Tuning a minibinder against a Bacillota HTH crp-type protein

The starting design is a helical minibinder of 68 residues, set against a largely hydrophobic surface of an HTH crp-type domain-containing protein from Bacillota.

Target sequence: MGIKLFLNDYYDLLKFMHDNEVVILDEKVIPLTQQEIATTLKCSKMKINSMFSILQKQDYIEKKTRGKYVLTDKAENIIETIETLQ

Starting binder: MSLKEIIGILFIKVGEGEIKNEEEAVKELEKLAENPSQSEKDLVKFLFLQAAKEEPKKLKEIGEKLAQ

The two are predicted to dock like this:
Amino acid sequence: MGIKLFLNDYYDLLKFMHDNEVVILDEKVIPLTQQEIATTLKCSKMKINSMFSILQKQDYIEKKTRGKYVLTDKAENIIETIETLQ
Amino acid sequence: MSLKEIIGILFIKVGEGEIKNEEEAVKELEKLAENPSQSEKDLVKFLFLQAAKEEPKKLKEIGEKLAQ
Repeated sequence: MGIKLFLNDYYDLLKFMHDNEVVILDEKVIPLTQQEIATTLKCSKMKINSMFSILQKQDYIEKKTRGKYVLTDKAENIIETIETLQ
Repeated sequence: MSLKEIIGILFIKVGEGEIKNEEEAVKELEKLAENPSQSEKDLVKFLFLQAAKEEPKKLKEIGEKLAQ
């Protein structure tokens, strides 16, 4: 059994955001608002907003404009490391 | 020692109350993994984000499985 048994909603959210990253004009962007993410993951917006607050404070995501976010290099490296452990 | 085994040991220690914050978790990683990379330190901090809120018995069980 790998580390996936422990992985939680924070990892699931980051992985979801990573899988939805696109490059537009040489810039990475996640073209989803908190509401769109909450709707897709079938979670309350309040839960998603709370998780975003923690993730942003600890430098896993960075706020862009109009309520959209991007993953930091720190978060990208964490996802890659976890995928390697599996 | 593999990173997986190290994470397992860290989880056991958090469940036992030996590790109480991110700084202690990173310090234990440094002790177990001899010169860990920044990515490894960041991973341990990220995993501690959830581990500190988990029920101690469940966390120790997960840690034991990882450390096998």

Every structure and effect on binding here is a computed best guess, not a measurement.

The binder's third helix makes most of the contacts. Its Phe46 sits among target Tyr10, Tyr11, Leu14, Tyr60 and Ile78, while its Asp42 and Leu43 lie along the target helix bearing Lys74, Ile78 and Ile82. Binder helices 1 and 4 meet the target's N-terminal stretch, joining helix 3 around target Phe6. Each mutant is built on the best design so far, the incumbent, and judged against it. All swaps are in the binder.

1. F46L replaces the ring lodged among target Tyr10, Tyr11, Leu14, Tyr60 and Ile78, at a position whose backbone hydrogen-bonds to Tyr60. There is reason to expect weaker binding, and the starting design stays. The mutant cannot be placed reliably on the target. Leucine is hydrophobic too, but probably lacks the size and flat face that suit this tyrosine-lined pocket.

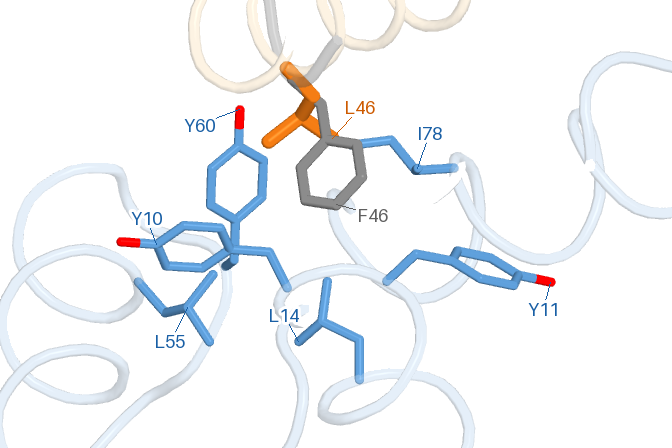
F46L laid onto the earlier pose, with the old side chain in gray, the new one in orange, and target residues including Tyr11, Leu14 and Tyr60 in blue. The close-ups each come from a single predicted structure, whose polar contacts are dashed; the description keeps to bonds found in a majority of the models.

2. K45V puts a short, branched side chain on helix 3, where lysine only grazes target Tyr60. The predicted verdict is no real effect, so the incumbent stands. Valine grazes the same tyrosine, which suggests that neither residue contributes much here.

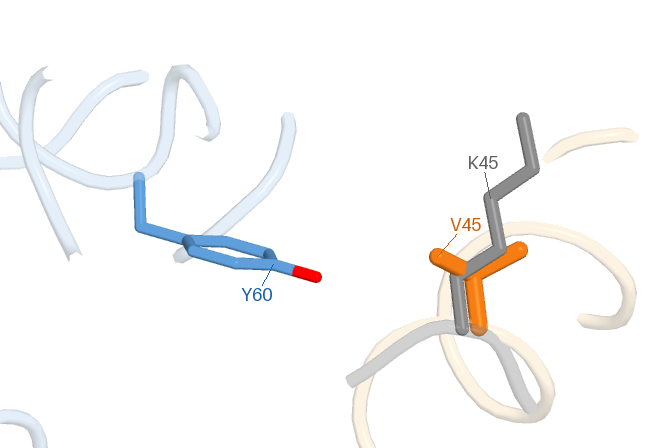
K45V beside target Tyr60.

3. D42E+L49I lengthens the aspartate resting on target Lys74 and Ile78 and moves the branch point of the leucine touching target Tyr10 and Ile54. The pair is computed to be affinity-reducing and is dropped. No dependable bound arrangement emerges. Both swaps conserve chemistry, so shape may be the trouble, but the blame cannot be assigned to either one.

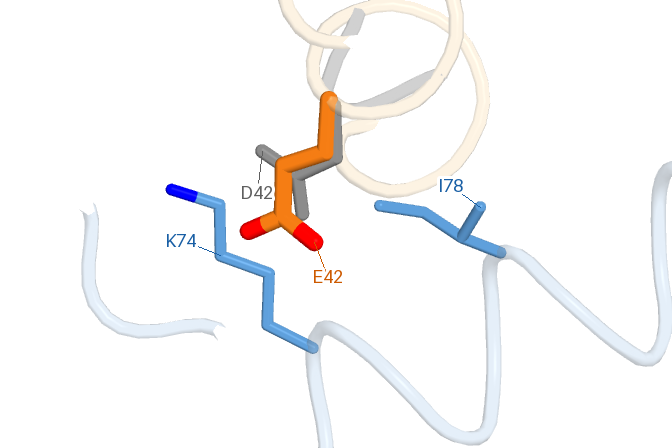
D42E overlaid on the earlier pose, with target Lys74 and Ile78.

4. F11L trims the helix 1 ring that leans on target Phe6. Engineered into the incumbent, it is predicted to tighten binding, and it is carried forward. Leu11 meets the same target ring, so the contacts do not explain the gain. A smaller side chain may fit more easily among the other binder residues gathered there.

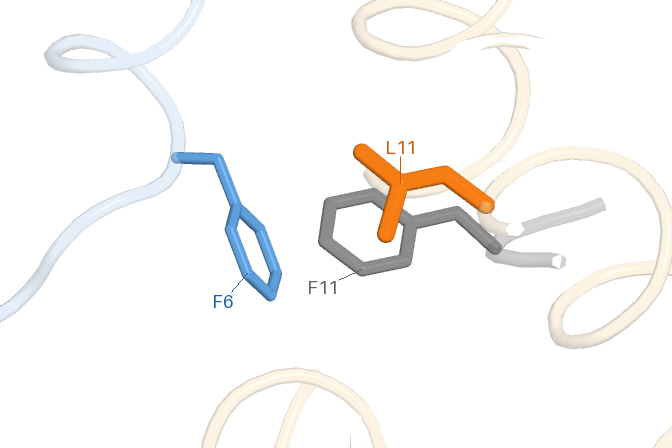
F11L next to target Phe6.

5. K45A cuts the lysine brushing target Tyr60 down to a methyl group. Binding is expected to be neither stronger nor weaker, and Lys45 stays. Alanine still skims Tyr60, while binder Leu66 loses its contact with target Ile3, apparently at little cost.

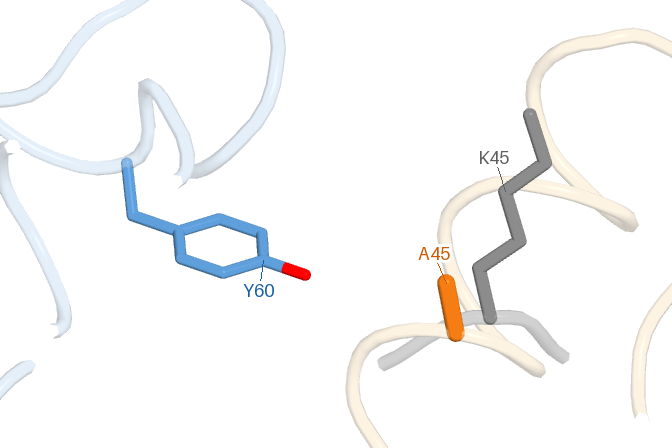
K45A with target Tyr60.

6. L43W installs the largest side chain where leucine now lies against target Thr81 and Ile82. The prediction is strongly unfavorable, and the swap is discarded. The mutant has no trustworthy docked position. A plausible reading is that the indole is too bulky to fit between binder helix 3 and the target helix.

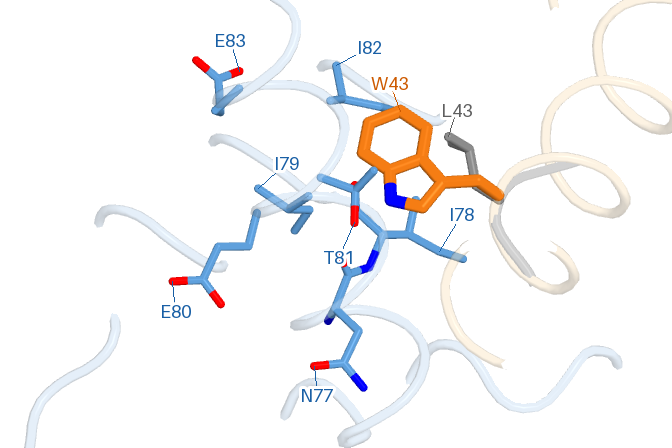
L43W superimposed on the earlier pose, along target residues Asn77 to Glu83.

7. Q50L removes a helix 3 amide that touches target Phe6 and hydrogen-bonds to target Asn8. It is modelled as affinity-enhancing and joins the incumbent. Leu50 gives up the hydrogen bond but nestles against target Phe6, Leu7, Asn8 and Tyr10. Covering this loop with a nonpolar side chain is probably worth more than a bond that water can also supply.

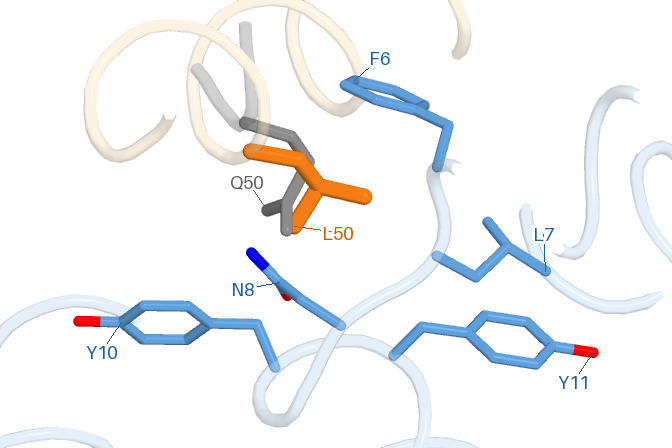
Q50L among target Phe6, Leu7, Asn8, Tyr10 and Tyr11.

8. K53F exchanges the helix 3 lysine lying on target Tyr10 for an aromatic ring. In the model it simply preserves binding, so it is not kept. Phe53 also contacts Tyr10, but binder Leu50 no longer does, and one contact may just be traded for another.

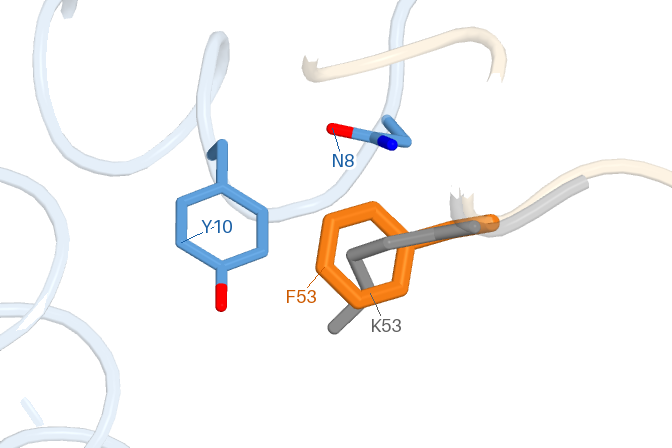
K53F near target Asn8 and Tyr10.

9. L50W enlarges the leucine that covers target Phe6, Leu7, Asn8 and Tyr10. There is reason to expect about the same binding, and Leu50 remains. Tryptophan keeps only Asn8. Binder Leu11 and Ile62 leave target Phe6, and binder Leu66 leaves target Gly2. In return, binder Phe46 picks up target Tyr10, and binder Lys65 and Leu66 reach target Leu5. The gains and losses seem to cancel.

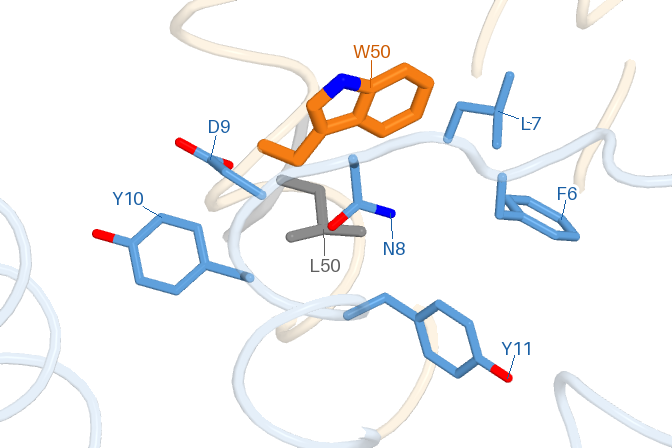
L50W alongside target residues Phe6 to Tyr11.

10. F46K puts a charge in place of the ring now surrounded by target Tyr11, Leu14, Tyr60, Ile78 and Ile82. The computed effect is very unfavorable, so Phe46 stays. No convincing complex forms. Lysine presumably forfeits the ring's packing and adds the cost of stripping water from a charged group.

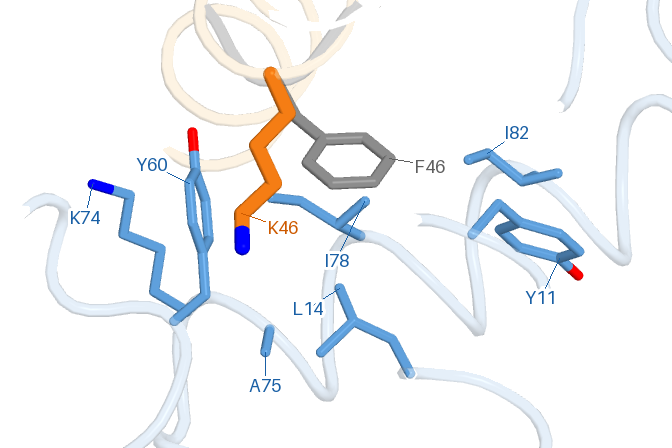
F46K laid onto the earlier pose, with target residues including Tyr11, Leu14, Tyr60 and Ile78.

11. L43A shrinks the leucine that meets target Thr81 and Ile82. It is predicted to be sharply affinity-reducing and is rejected. The binder's placement becomes uncertain, and alanine likely leaves a gap between the helices. Together with the tryptophan result, this points to a narrow size preference.

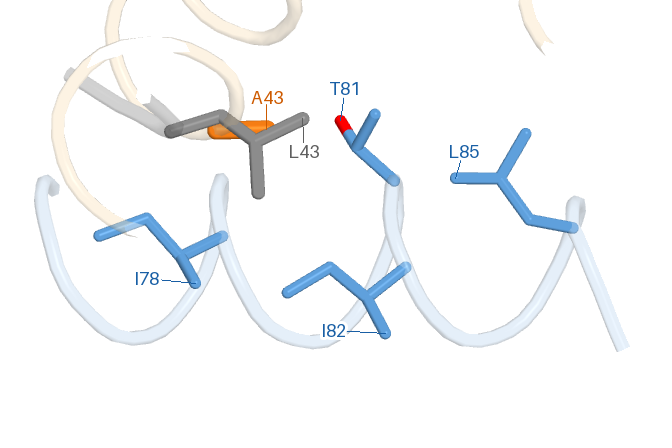
L43A with target Ile78, Thr81, Ile82 and Leu85.

12. L43F brings a phenyl ring to that same spot against target Thr81 and Ile82. Built into the incumbent, it loosens modelled binding, and leucine is retained. Phe43 adds target Ile78 and Leu85 to those contacts, but binder Asp42 loses Ile78 and binder Leu50 loses target Tyr10. The ring may make room for itself at the expense of the wider fit.

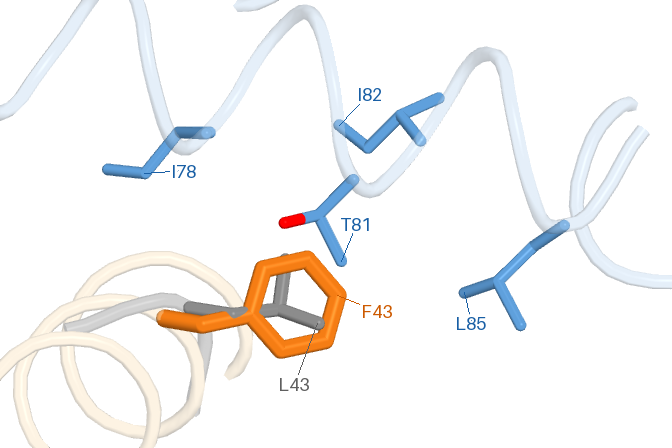
L43F facing target Ile78, Thr81, Ile82 and Leu85.

13. D42M replaces the aspartate against target Lys74 and Ile78 with a longer, uncharged chain. Much weaker binding is expected, and the incumbent holds. Met42 touches target Lys74 and Asn77 but not Ile78, while binder Leu49 gains target Gln58. Losing a negative charge beside the target lysine could explain the drop, although the modelled contact is packing rather than a defined salt bridge.

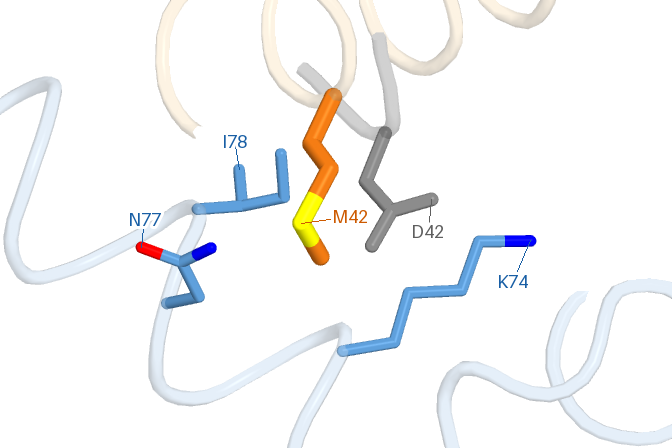
D42M beside target Lys74, Asn77 and Ile78.

14. L3Y changes the helix 1 leucine that rests on target Leu85. The forecast is unfavorable, and the swap is set aside. Tyrosine hardly reaches Leu85, and binder Leu50 slips off target Tyr10. The rigid, polar-tipped ring probably matches this aliphatic contact less well.

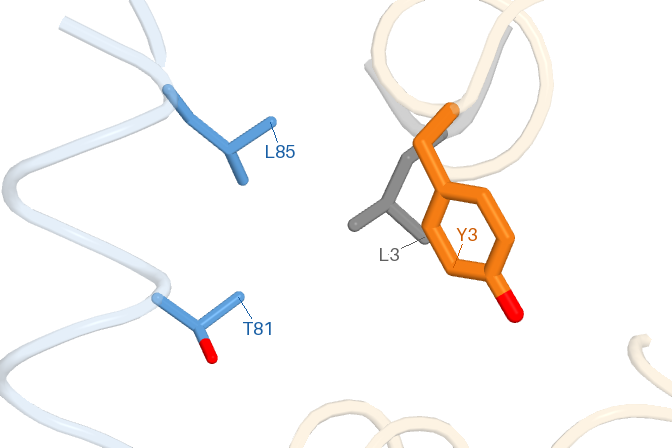
L3Y near target Thr81 and Leu85.

15. L49F gives an aromatic ring to the helix 3 position that currently touches just target Ile54. It is computed to be affinity-enhancing, and this mutant becomes the incumbent. Phe49 spans target Tyr10, Ile54 and Leu55, although binder Leu50 lets go of target Asn8 and Tyr10. The ring appears to fill hydrophobic space that leucine leaves open.

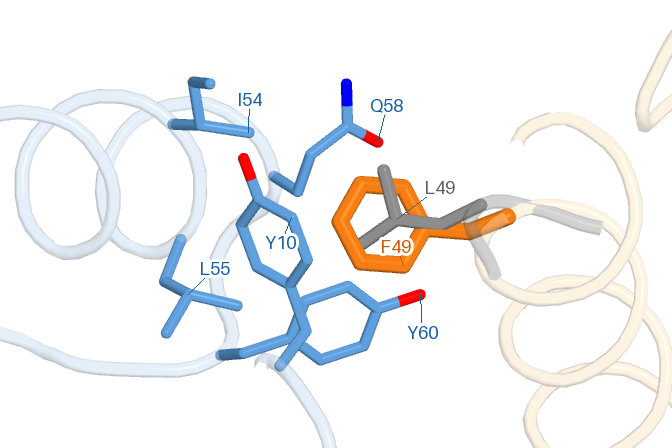
L49F among target Tyr10, Ile54, Leu55, Gln58 and Tyr60.

16. L43H+A51I alters the leucine on target Ile82 and the alanine that skims target Phe6. The pair is predicted to loosen binding greatly, and neither swap is kept. The binder shifts: His43 moves to target Ile78, and Ile51 only brushes target Phe6, Leu7 and Asn8. Binder Phe49 and Leu50 gain backbone hydrogen bonds to Asn8, but binder Phe46 loses target Tyr11 and Ile82, and binder Leu11 loses target Phe6. Earlier results at position 43 make histidine the suspect, though its effect is not isolated.

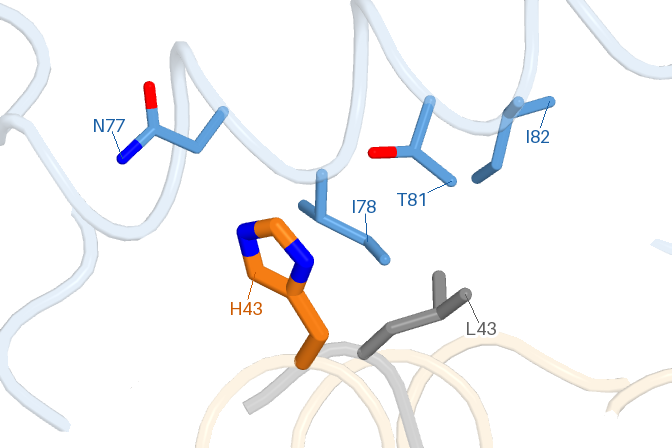
L43H with target Asn77, Ile78, Thr81 and Ile82.

17. K45A returns, removing the lysine at the fringe of target Tyr60 in a binder that now carries Phe49 and Leu50. This time there is reason to expect weaker binding, so lysine stays. Alanine makes the same glancing contact, which leaves the loss unexplained. A swap that is neutral in one design need not be neutral in its descendants.

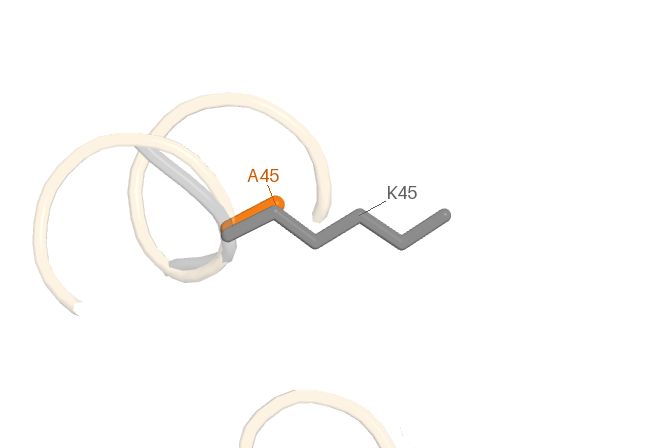
K45A, with no target residue close enough to be drawn.

18. L11K+L43P replaces the leucines touching target Phe6 and Ile82, respectively. The predicted effect is heavily unfavorable, and the incumbent is unchanged. The mutant finds no reliable seat on the target. Lysine brings charge into a nonpolar cluster and proline tends to disrupt a helix, so either or both could be responsible.

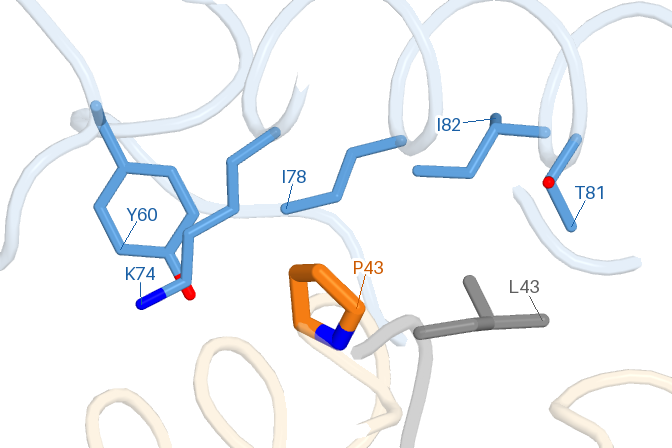
L43P overlaid on the earlier pose, with target residues including Ile78, Thr81 and Ile82.

19. L47V+K65I shortens the helix 3 leucine on target Ile3 and Phe6 and replaces a helix 4 lysine that has no consistent target contact. The pair is modelled as strongly affinity-enhancing, and both swaps are kept. Val47 holds Phe6 but loses Ile3, Ile65 lightly touches target Met1 and Leu5, and binder Phe49 gains target Tyr60. Helix 3 may settle closer, but these modest changes do not fully explain so large a gain, and neither swap can be credited alone.

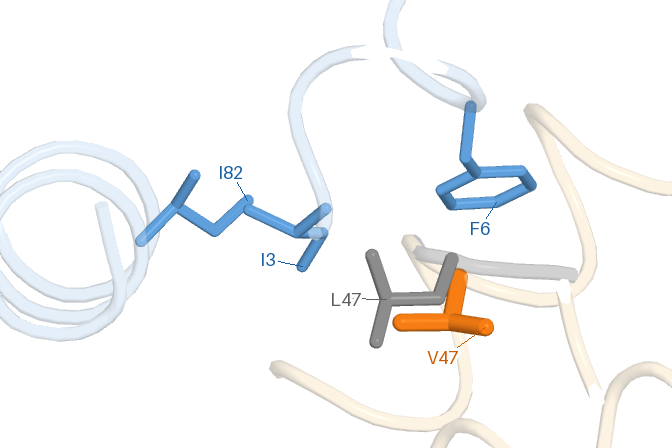
L47V with target Ile3, Phe6 and Ile82.

The best design overall is that last mutant, which carries F11L+L47V+L49F+Q50L+K65I. It is predicted to bind far better than the start, and its interface is modelled with confidence.

Final binder: MSLKEIIGILLIKVGEGEIKNEEEAVKELEKLAENPSQSEKDLVKFVFFLAAKEEPKKLKEIGEILAQ

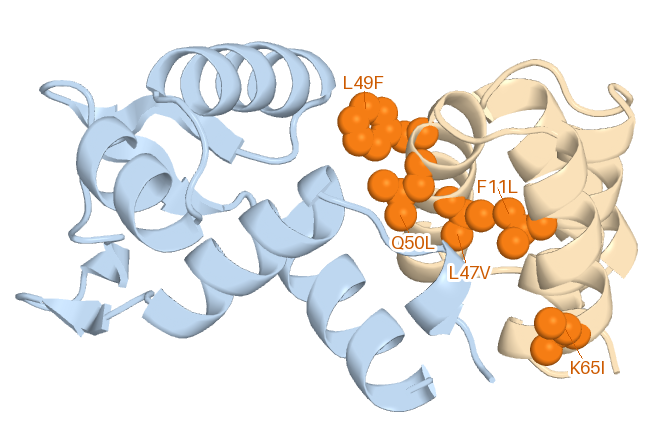
The final complex, with the target in pale blue, the binder in pale orange and the side chains that differ from the start as orange spheres.

What does this target want from a binder? The predictions favor a closely fitted hydrophobic face on helix 3, built around two aromatic rings. Binder Phe46 occupies the pocket of target Tyr11, Leu14, Tyr60, Ile78 and Ile82, while binder Phe49 covers target Tyr10, Ile54, Leu55, Gln58 and Tyr60. Along the target's C-terminal helix, they favor keeping aspartate at binder position 42 beside target Lys74, leucine at 43 on target Ile82, and leucine at 3 on target Leu85.

Around target Phe6, the favored design has an aliphatic cradle of binder Leu11, Val47, Leu50, Ala51, Leu59 and Ile62. Leucine fares better than phenylalanine at 11 and better than glutamine at 50, where tryptophan adds nothing further. Binder Val47 and Ile65 are supported only as a pair. At the edges, the binder's lysines at 45 and 53 are worth leaving, since no replacement tried improves on them.

The predictions argue against replacing the ring at binder position 46, especially with a charge, and against methionine at 42 or tyrosine at 3. They also warn against resizing Leu43, where both smaller and larger side chains fare worse, even one that touches more of the target.